Mutating a minibinder against the mRNA interferase YafQ

The target, YafQ from Pseudomonadota: MARSVSLTNQFKRDIKKQAVQLATPQWIEVMNCLINALPMPAKYHNHPLKGEWVGCMDCHIKPDLVLIYEFDGDDELILHRLGSHSELSIA

The starting binder, 90 residues long: SDARLFLIFYGAMGPAMVAYMAAGDDAPKAKKKLIKKQQKIVREFLGLIKDDDDEESEEDMKLFKKILKKVKKAKKDFKKDVKKEKKANQ

Structure prediction before any mutation:
Amino acid sequence: MARSVSLTNQFKRDIKKQAVQLATPQWIEVMNCLINALPMPAKYHNHPLKGEWVGCMDCHIKPDLVLIYEFDGDDELILHRLGSHSELSIA
Amino acid sequence: SDARLFLIFYGAMGPAMVAYMAAGDDAPKAKKKLIKKQQKIVREFLGLIKDDDDEESEEDMKLFKKILKKVKKAKKDFKKDVKKEKKANQ
């Protein structure tokens, strides 16, 4: 039932800059929901992206900390980006 | 497993954060203290974990065990701090 996790190279770079986020309750809650296919609380504003990120989701872990991710089938979670709106160049 | 940073910290810190969420709103000081301790652990070990293409190594397992030991202590301290904070608020 749990999804496997894959990280893009850009996500690996992002997480090094944002490493302290790994120790936050918001991060753990979001990862738990995504890995285990649980309903995401509404406060994270999880929604599909458009344009260059079509097929991916935007999750506001914090008001200015965005996770871009996608599901590949039922089994795989792909983490694309983690950062502020300005760092990720998204509107 | 090409996500060593993610897997090591997520694997080690999950149980403590479950305890964090289960404590509810009754112990905000204890909650803040646990987060600070876990952030310190991330900073301490971040540079020791390499995110290469290579296979998992014995070194990674040793680092995971060290991180896990520190997080388990922080979780134990958190549970004590929650009890103290709840008692002080009565």
């Amino acid at each position: 039932m749990a999804r496997s996790v894959s990280l893009t190279n850009q996500f690996k770079r992002d997480i090094k800059k944002q490493a302290v986020q790994l120790a936050t309750p918001q991060w753990i809650e979001v990862m738990n929901c995504l890995i285990n296919a649980l309903p995401m609380p509404a406060k994270y504003h999880n929604h599909p992206l458009k344009g260059e990120w079509v097929g991916c989701m935007d999750c506001h872990i914090k008001p200015d900390l965005v996770l871009i991710y996608e599901f590949d089938g039922d089994d795989e979670l792909i983490l694309h980006r983690l950062g502020s709106h300005s760092e990720l160049s998204i509107a | 497993s090409d996500a060593r940073l993610f897997l090591i910290f997520y694997g080690a810190m999950g149980p403590a954060m479950v305890a964090y969420m289960a404590a509810g709103d009754d112990a905000p000081k204890a909650k803040k203290k646990l987060i600070k301790k876990q952030q310190k652990i991330v900073r301490e070990f971040l540079g020791l974990i390499k995110d290469d293409d290579d296979e998992e190594s014995e070194e990674d397992m040793k680092l995971f065990k060290k991180i896990l030991k520190k997080v388990k202590k922080a979780k134990k301290d958190f549970k004590k701090d929650v009890k103290k904070e709840k008692k002080a608020n009565q």

The site was a largely helical surface of YafQ. The binder's first helix lay against mostly nonpolar target residues, including Leu7, Pro25, Trp27, Ile28, Met31 and Ile35. Its second helix covered target Ala19 and Val20, and the following loop reached target Lys12. All structures and binding effects described here, however plausible, were computed rather than measured. Each design was made from the best one so far, called the template.

Design 1. Y10F removed the hydroxyl from binder Tyr10, which lay in the first helix against target Ile28, Met31 and Ile35. For predicted binding, the mutation was highly beneficial, and this became the template. Phe10 contacted target Leu22, Trp27 and Ile28, and among other shifts, binder Phe6 gained target Phe11 and binder Leu7 gained target Ile35. A plain ring probably suited this nonpolar patch better.

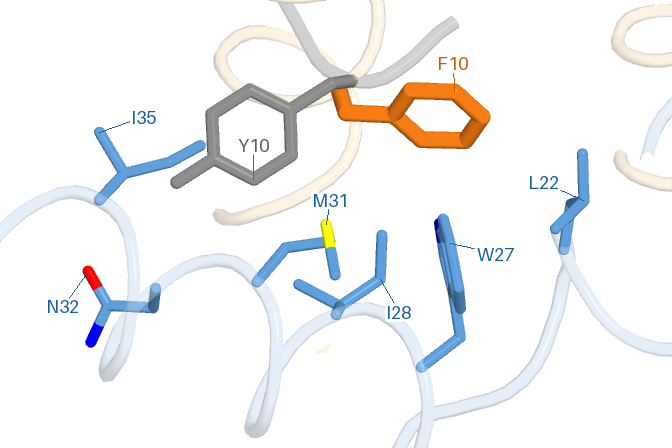
Y10F, with the old side chain gray, the new one orange, and target residues including Leu22, Trp27 and Ile28 blue. Only one of the repeated predictions is pictured each time, with dashes for its possible hydrogen bonds; some don't hold up in repeat predictions, and the text doesn't count them.

Design 2. Consider D2E, which lengthened binder Asp2, a first-helix residue that packed and formed a salt bridge with target Lys12. It tended to leave predicted binding alone, and the template stayed. Glu2 kept the salt bridge, although some packing was lost here and along the second helix. Either acid seemed adequate.

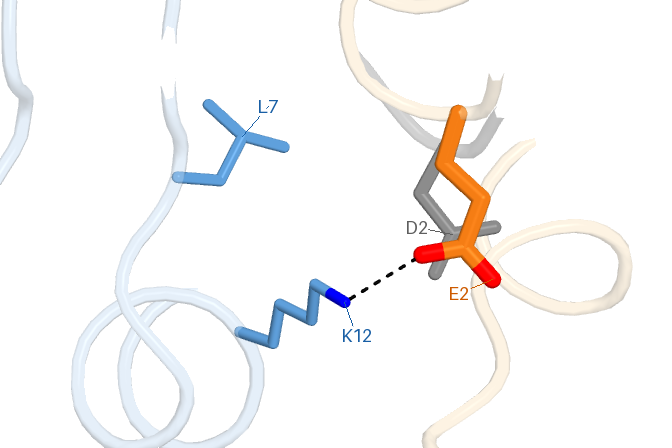
D2E beside target Leu7 and Lys12.

Design 3. D52I put a branched hydrocarbon in place of binder Asp52, a loop residue that only grazed target Asn9 and Lys12. If tested, it was expected to come out far behind the template. The variant could not be placed reliably on the target, so contacts offered no explanation. The loop may have needed a polar residue here.

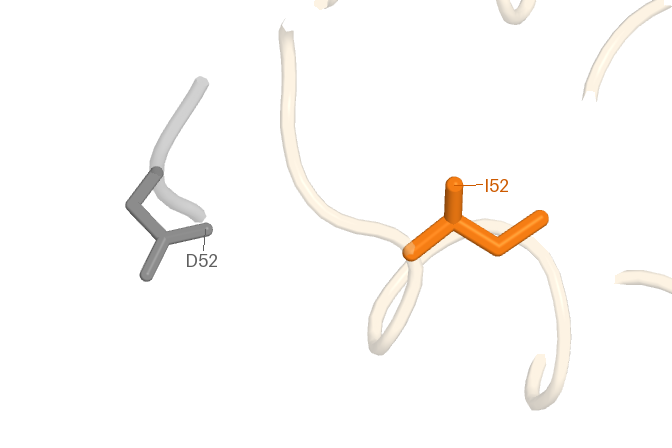
D52I, with the variant laid onto the template's pose and no target residue near enough to draw.

Design 4. D51E extended binder Asp51, a loop residue with a salt bridge to target Arg13 and a backbone hydrogen bond to target Asn9. Bearing this mutation, the binder was predicted to bind more strongly, and it became the template. Glu51 kept the salt bridge and now packed against both residues, while binder Leu46 gained a backbone hydrogen bond to target Lys16. The extra reach likely improved the fit.

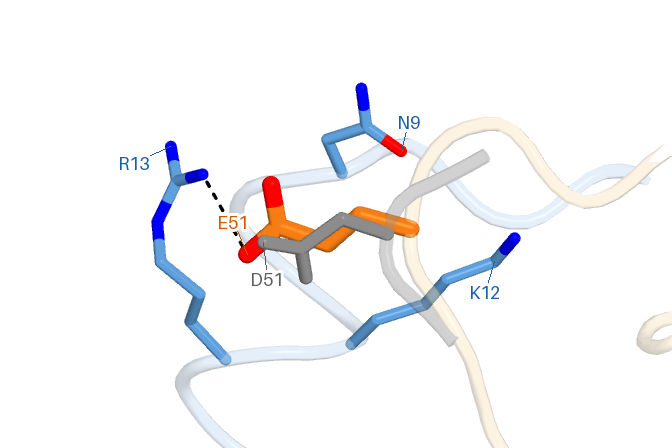
D51E with target Asn9, Lys12 and Arg13.

Design 5. A3L enlarged binder Ala3, which lightly brushed target Val5, Ser6 and Leu7 from the first helix. With leucine swapped in, the design ended up a far weaker binder in the prediction. No dependable bound arrangement emerged. There was perhaps too little room beside the target's strand.

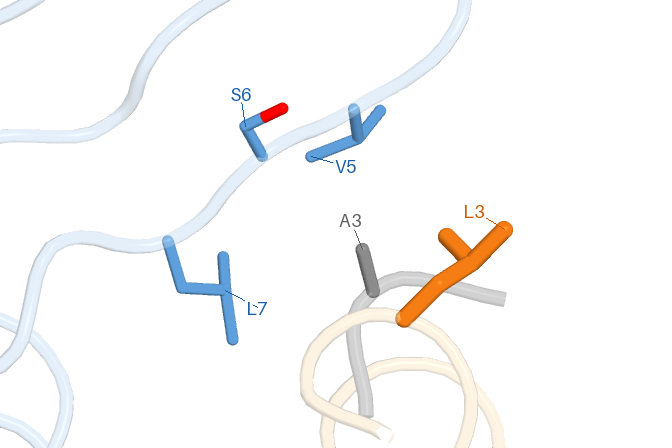
A3L facing target Val5, Ser6 and Leu7.

Design 6. L46E placed a charge at binder Leu46, which rested on target Ile15, Lys16, Ala19 and Leu22 from the second helix. After the mutation, the binder showed a large loss in computed affinity. Glu46 retained only Ala19. A carboxylate was presumably a poor substitute for nonpolar packing, even with a lysine nearby.

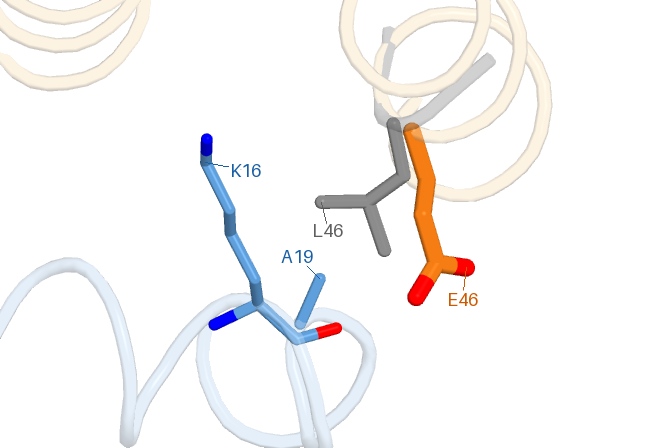
L46E near target Lys16 and Ala19, with the old binder laid onto the new pose.

Design 7. Y20F took the hydroxyl off binder Tyr20, in the first helix against target Pro25. For predicted binding, this was inconsequential, and the template kept tyrosine. Phe20 still lay on the proline, suggesting that the ring supplied the contact.

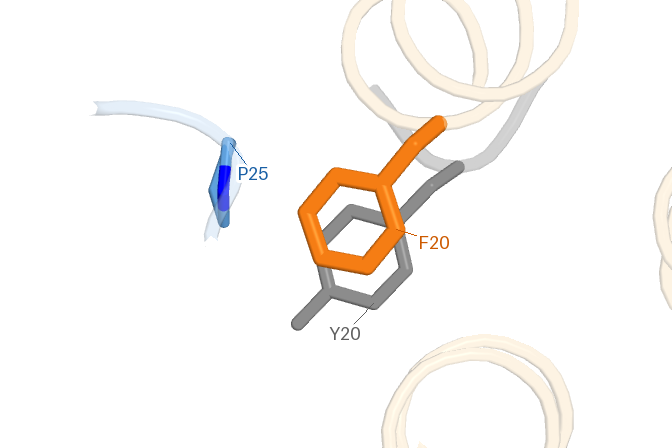
Y20F beside target Pro25.

Design 8. G11E added an acidic side chain at binder Gly11, a first-helix position without lasting target contact. It tended to improve modelled binding and was carried into the template. Glu11 made no lasting contact either, but neighboring Phe10 traded target Leu22 and Trp27 for Met31, Asn32 and Ile35. The benefit was probably indirect: replacing flexible glycine may have steadied the helix or adjusted its seating.

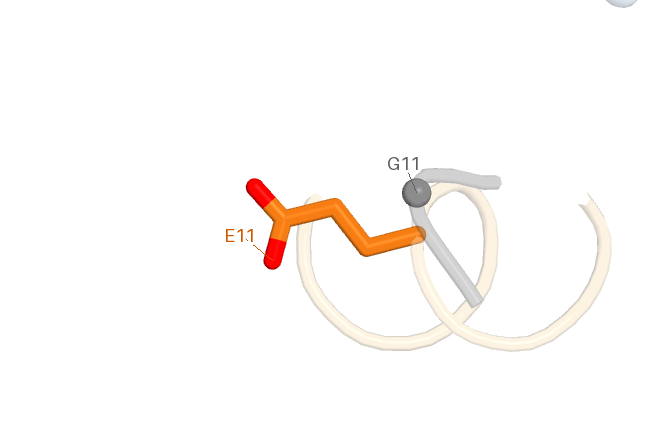
G11E, with no target residue near enough to draw.

Design 9. Q39E turned the amide of binder Gln39, in the second helix against target Val20, into an acid. In a test, it would be expected to finish behind the template. Glu39 still touched Val20, but the interface shifted, with binder Met13 and Met17 losing target Ala23 and Thr24, respectively. A charge may have been unwelcome beside the valine.

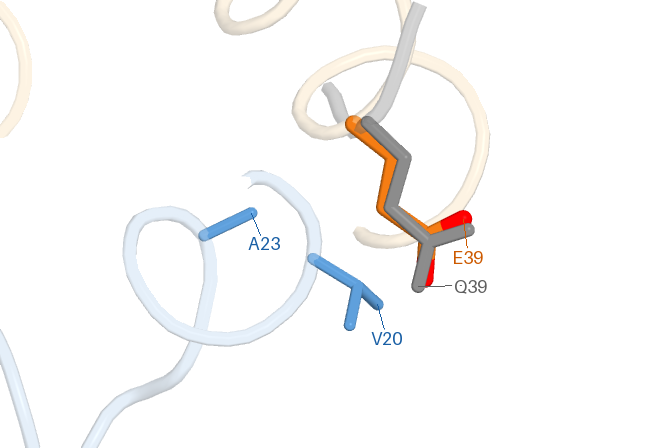
Q39E with target Val20 and Ala23.

Design 10. E51K reversed the charge of binder Glu51, the loop residue that lay against target Asn9 and paired with target Arg13. Carrying lysine, the binder was predicted to bind less strongly. Lys51 held no persistent contact, and binder Asp52 lost its hydrogen bonds to Asn9. Repulsion from the arginine likely loosened the loop.

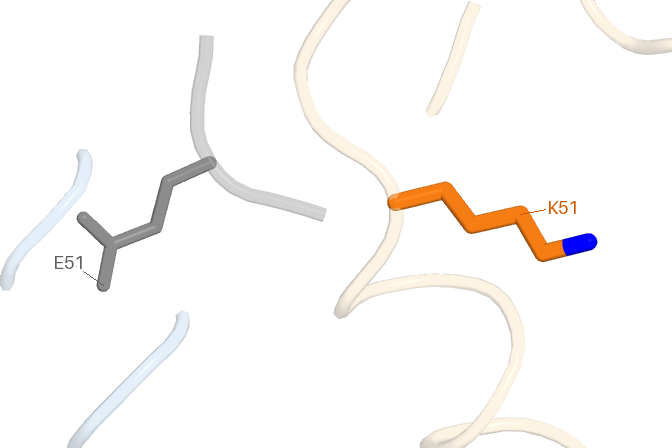
E51K, with the old binder laid onto the new pose and no target residue near enough to draw.

Design 11. A3R introduced a long, positive side chain at binder Ala3, then in glancing contact with target Val5 and Leu7. With arginine swapped in, the binder ended up far weaker in predicted affinity. Its placement on the target was uncertain. Since leucine had fared similarly, bulk seemed a likelier cause than charge.

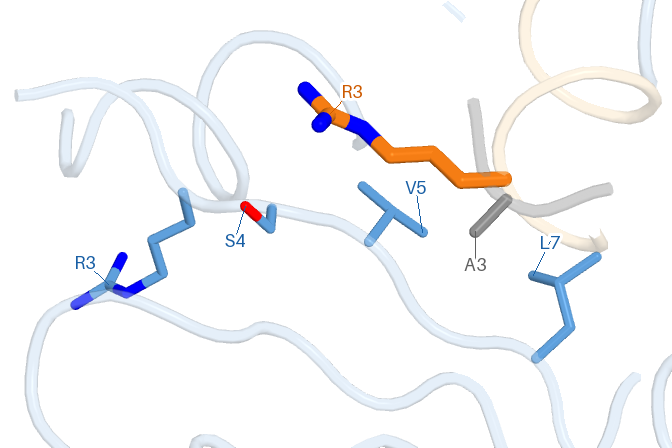
A3R in the binder, near the target's Arg3, Ser4, Val5 and Leu7.

Design 12. L46M exchanged binder Leu46, which covered target Ile15, Lys16 and Ala19, for an unbranched nonpolar residue. After this mutation, computed affinity fell far below the template's. Met46, like glutamate before it, held only Ala19. Nonpolar character was apparently insufficient without leucine's branched shape.

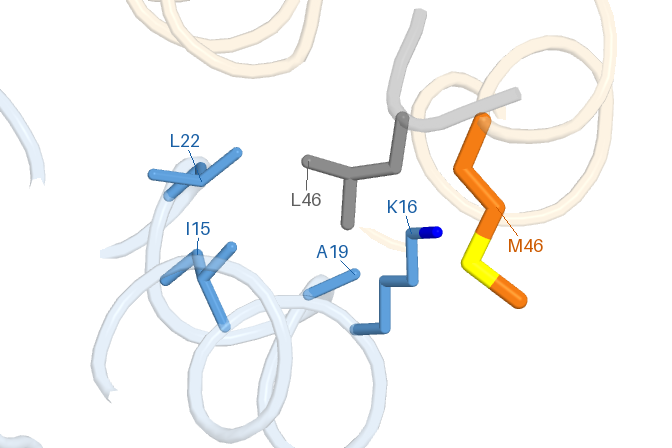
L46M among target Ile15, Lys16, Ala19 and Leu22.

Design 13. I49W put a large aromatic group at binder Ile49, a loop residue that leaned on target Lys12 and made a backbone hydrogen bond to target Lys16. For predicted binding, it was very harmful. Trp49 reached target Leu7, Lys12 and Ile15, but that hydrogen bond disappeared, and binder Phe6 lost target Trp27 and Met31. The indole may have won its contacts by disturbing the first helix.

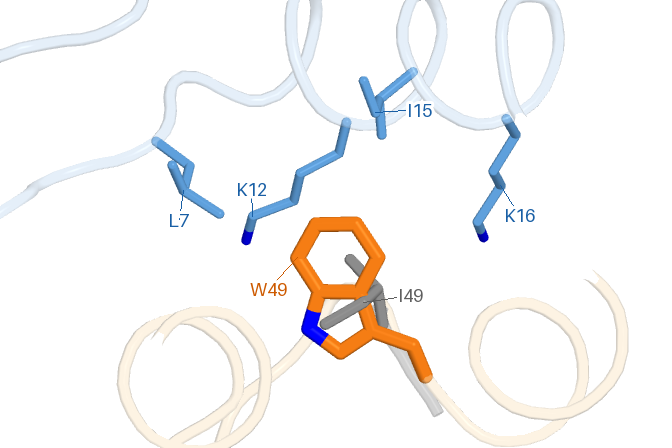
I49W with target Leu7, Lys12, Ile15 and Lys16.

Design 14. Consider E51D, which shortened binder Glu51 where it met target Asn9 and Arg13. It tended to worsen modelled binding. Asp51 preserved the salt bridge but lost the packing against both residues, supporting the inference that length mattered as well as charge.

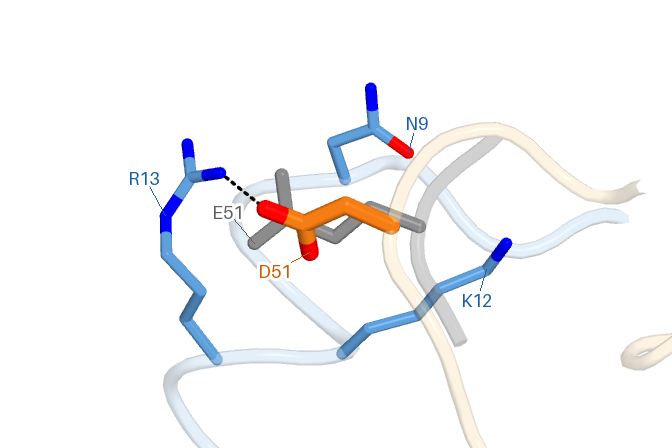
E51D beside target Asn9, Lys12 and Arg13.

Design 15. F10Y returned the hydroxyl to binder Phe10, now seated against target Ile28, Met31, Asn32 and Ile35. If tested, it was expected to trail the template by a wide margin. Tyr10 kept those contacts and added hydrogen bonds to Asn32, so contacts alone did not explain the result. Stripping water from the hydroxyl may have cost more than the new bonds repaid.

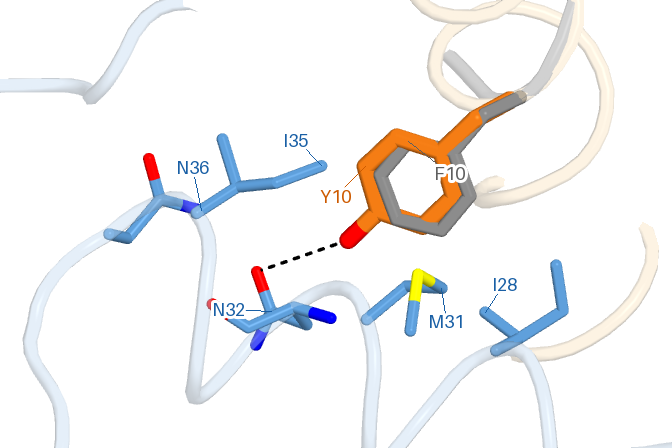
F10Y among target Ile28, Met31, Asn32, Ile35 and Asn36.

Design 16. Y20H gave binder Tyr20, still resting on target Pro25, a smaller and more polar ring. Bearing histidine, the binder was predicted to bind less strongly. His20 only skimmed the proline, which apparently favored the broader ring of tyrosine or phenylalanine.

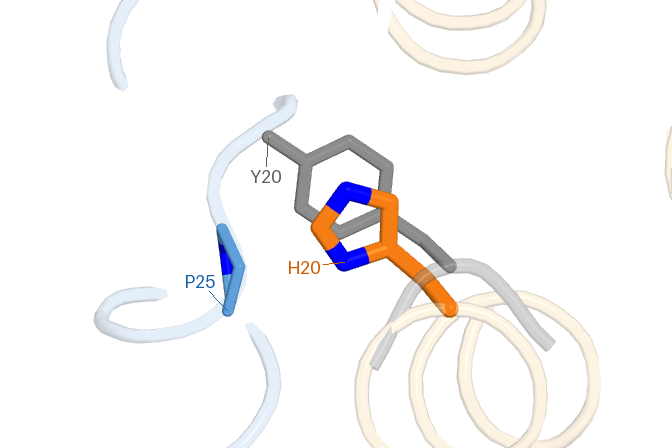
Y20H beside target Pro25.

The best design overall was Y10F+G11E+D51E, predicted to bind far better than the start. Its sequence was: SDARLFLIFFEAMGPAMVAYMAAGDDAPKAKKKLIKKQQKIVREFLGLIKEDDDEESEEDMKLFKKILKKVKKAKKDFKKDVKKEKKANQ

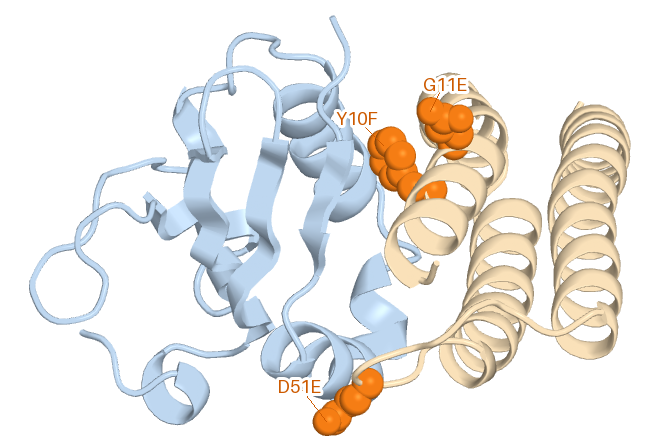
The final complex, with the target pale blue, the binder pale orange, and the side chains of Y10F+G11E+D51E as orange spheres.

The predictions favored a nonpolar first-helix face, with binder Phe6 against target Leu7, Phe11, Trp27, Met31 and Leu79, and binder Phe10 against target Ile28, Met31, Asn32 and Ile35. Binder Met13, Met17 and Met21, never varied, covered target Ala23 through Pro25. Along this binder helix, position 10 preferred phenylalanine, position 20 accepted tyrosine or phenylalanine, and position 3 did best with small alanine. Either acid served at position 2, and glutamate outperformed glycine at position 11.

Elsewhere in the binder, the predictions favored neutral Gln39, branched Leu46 and Ile49, and an acidic loop, with Glu51 reaching target Arg13 and Asp52 hydrogen bonding to target Asn9. They argued against bulk at binder positions 3 and 49, a hydroxyl at 10, histidine at 20, an acid at 39, glutamate or methionine at 46, a shorter or positive side chain at 51, and isoleucine at 52.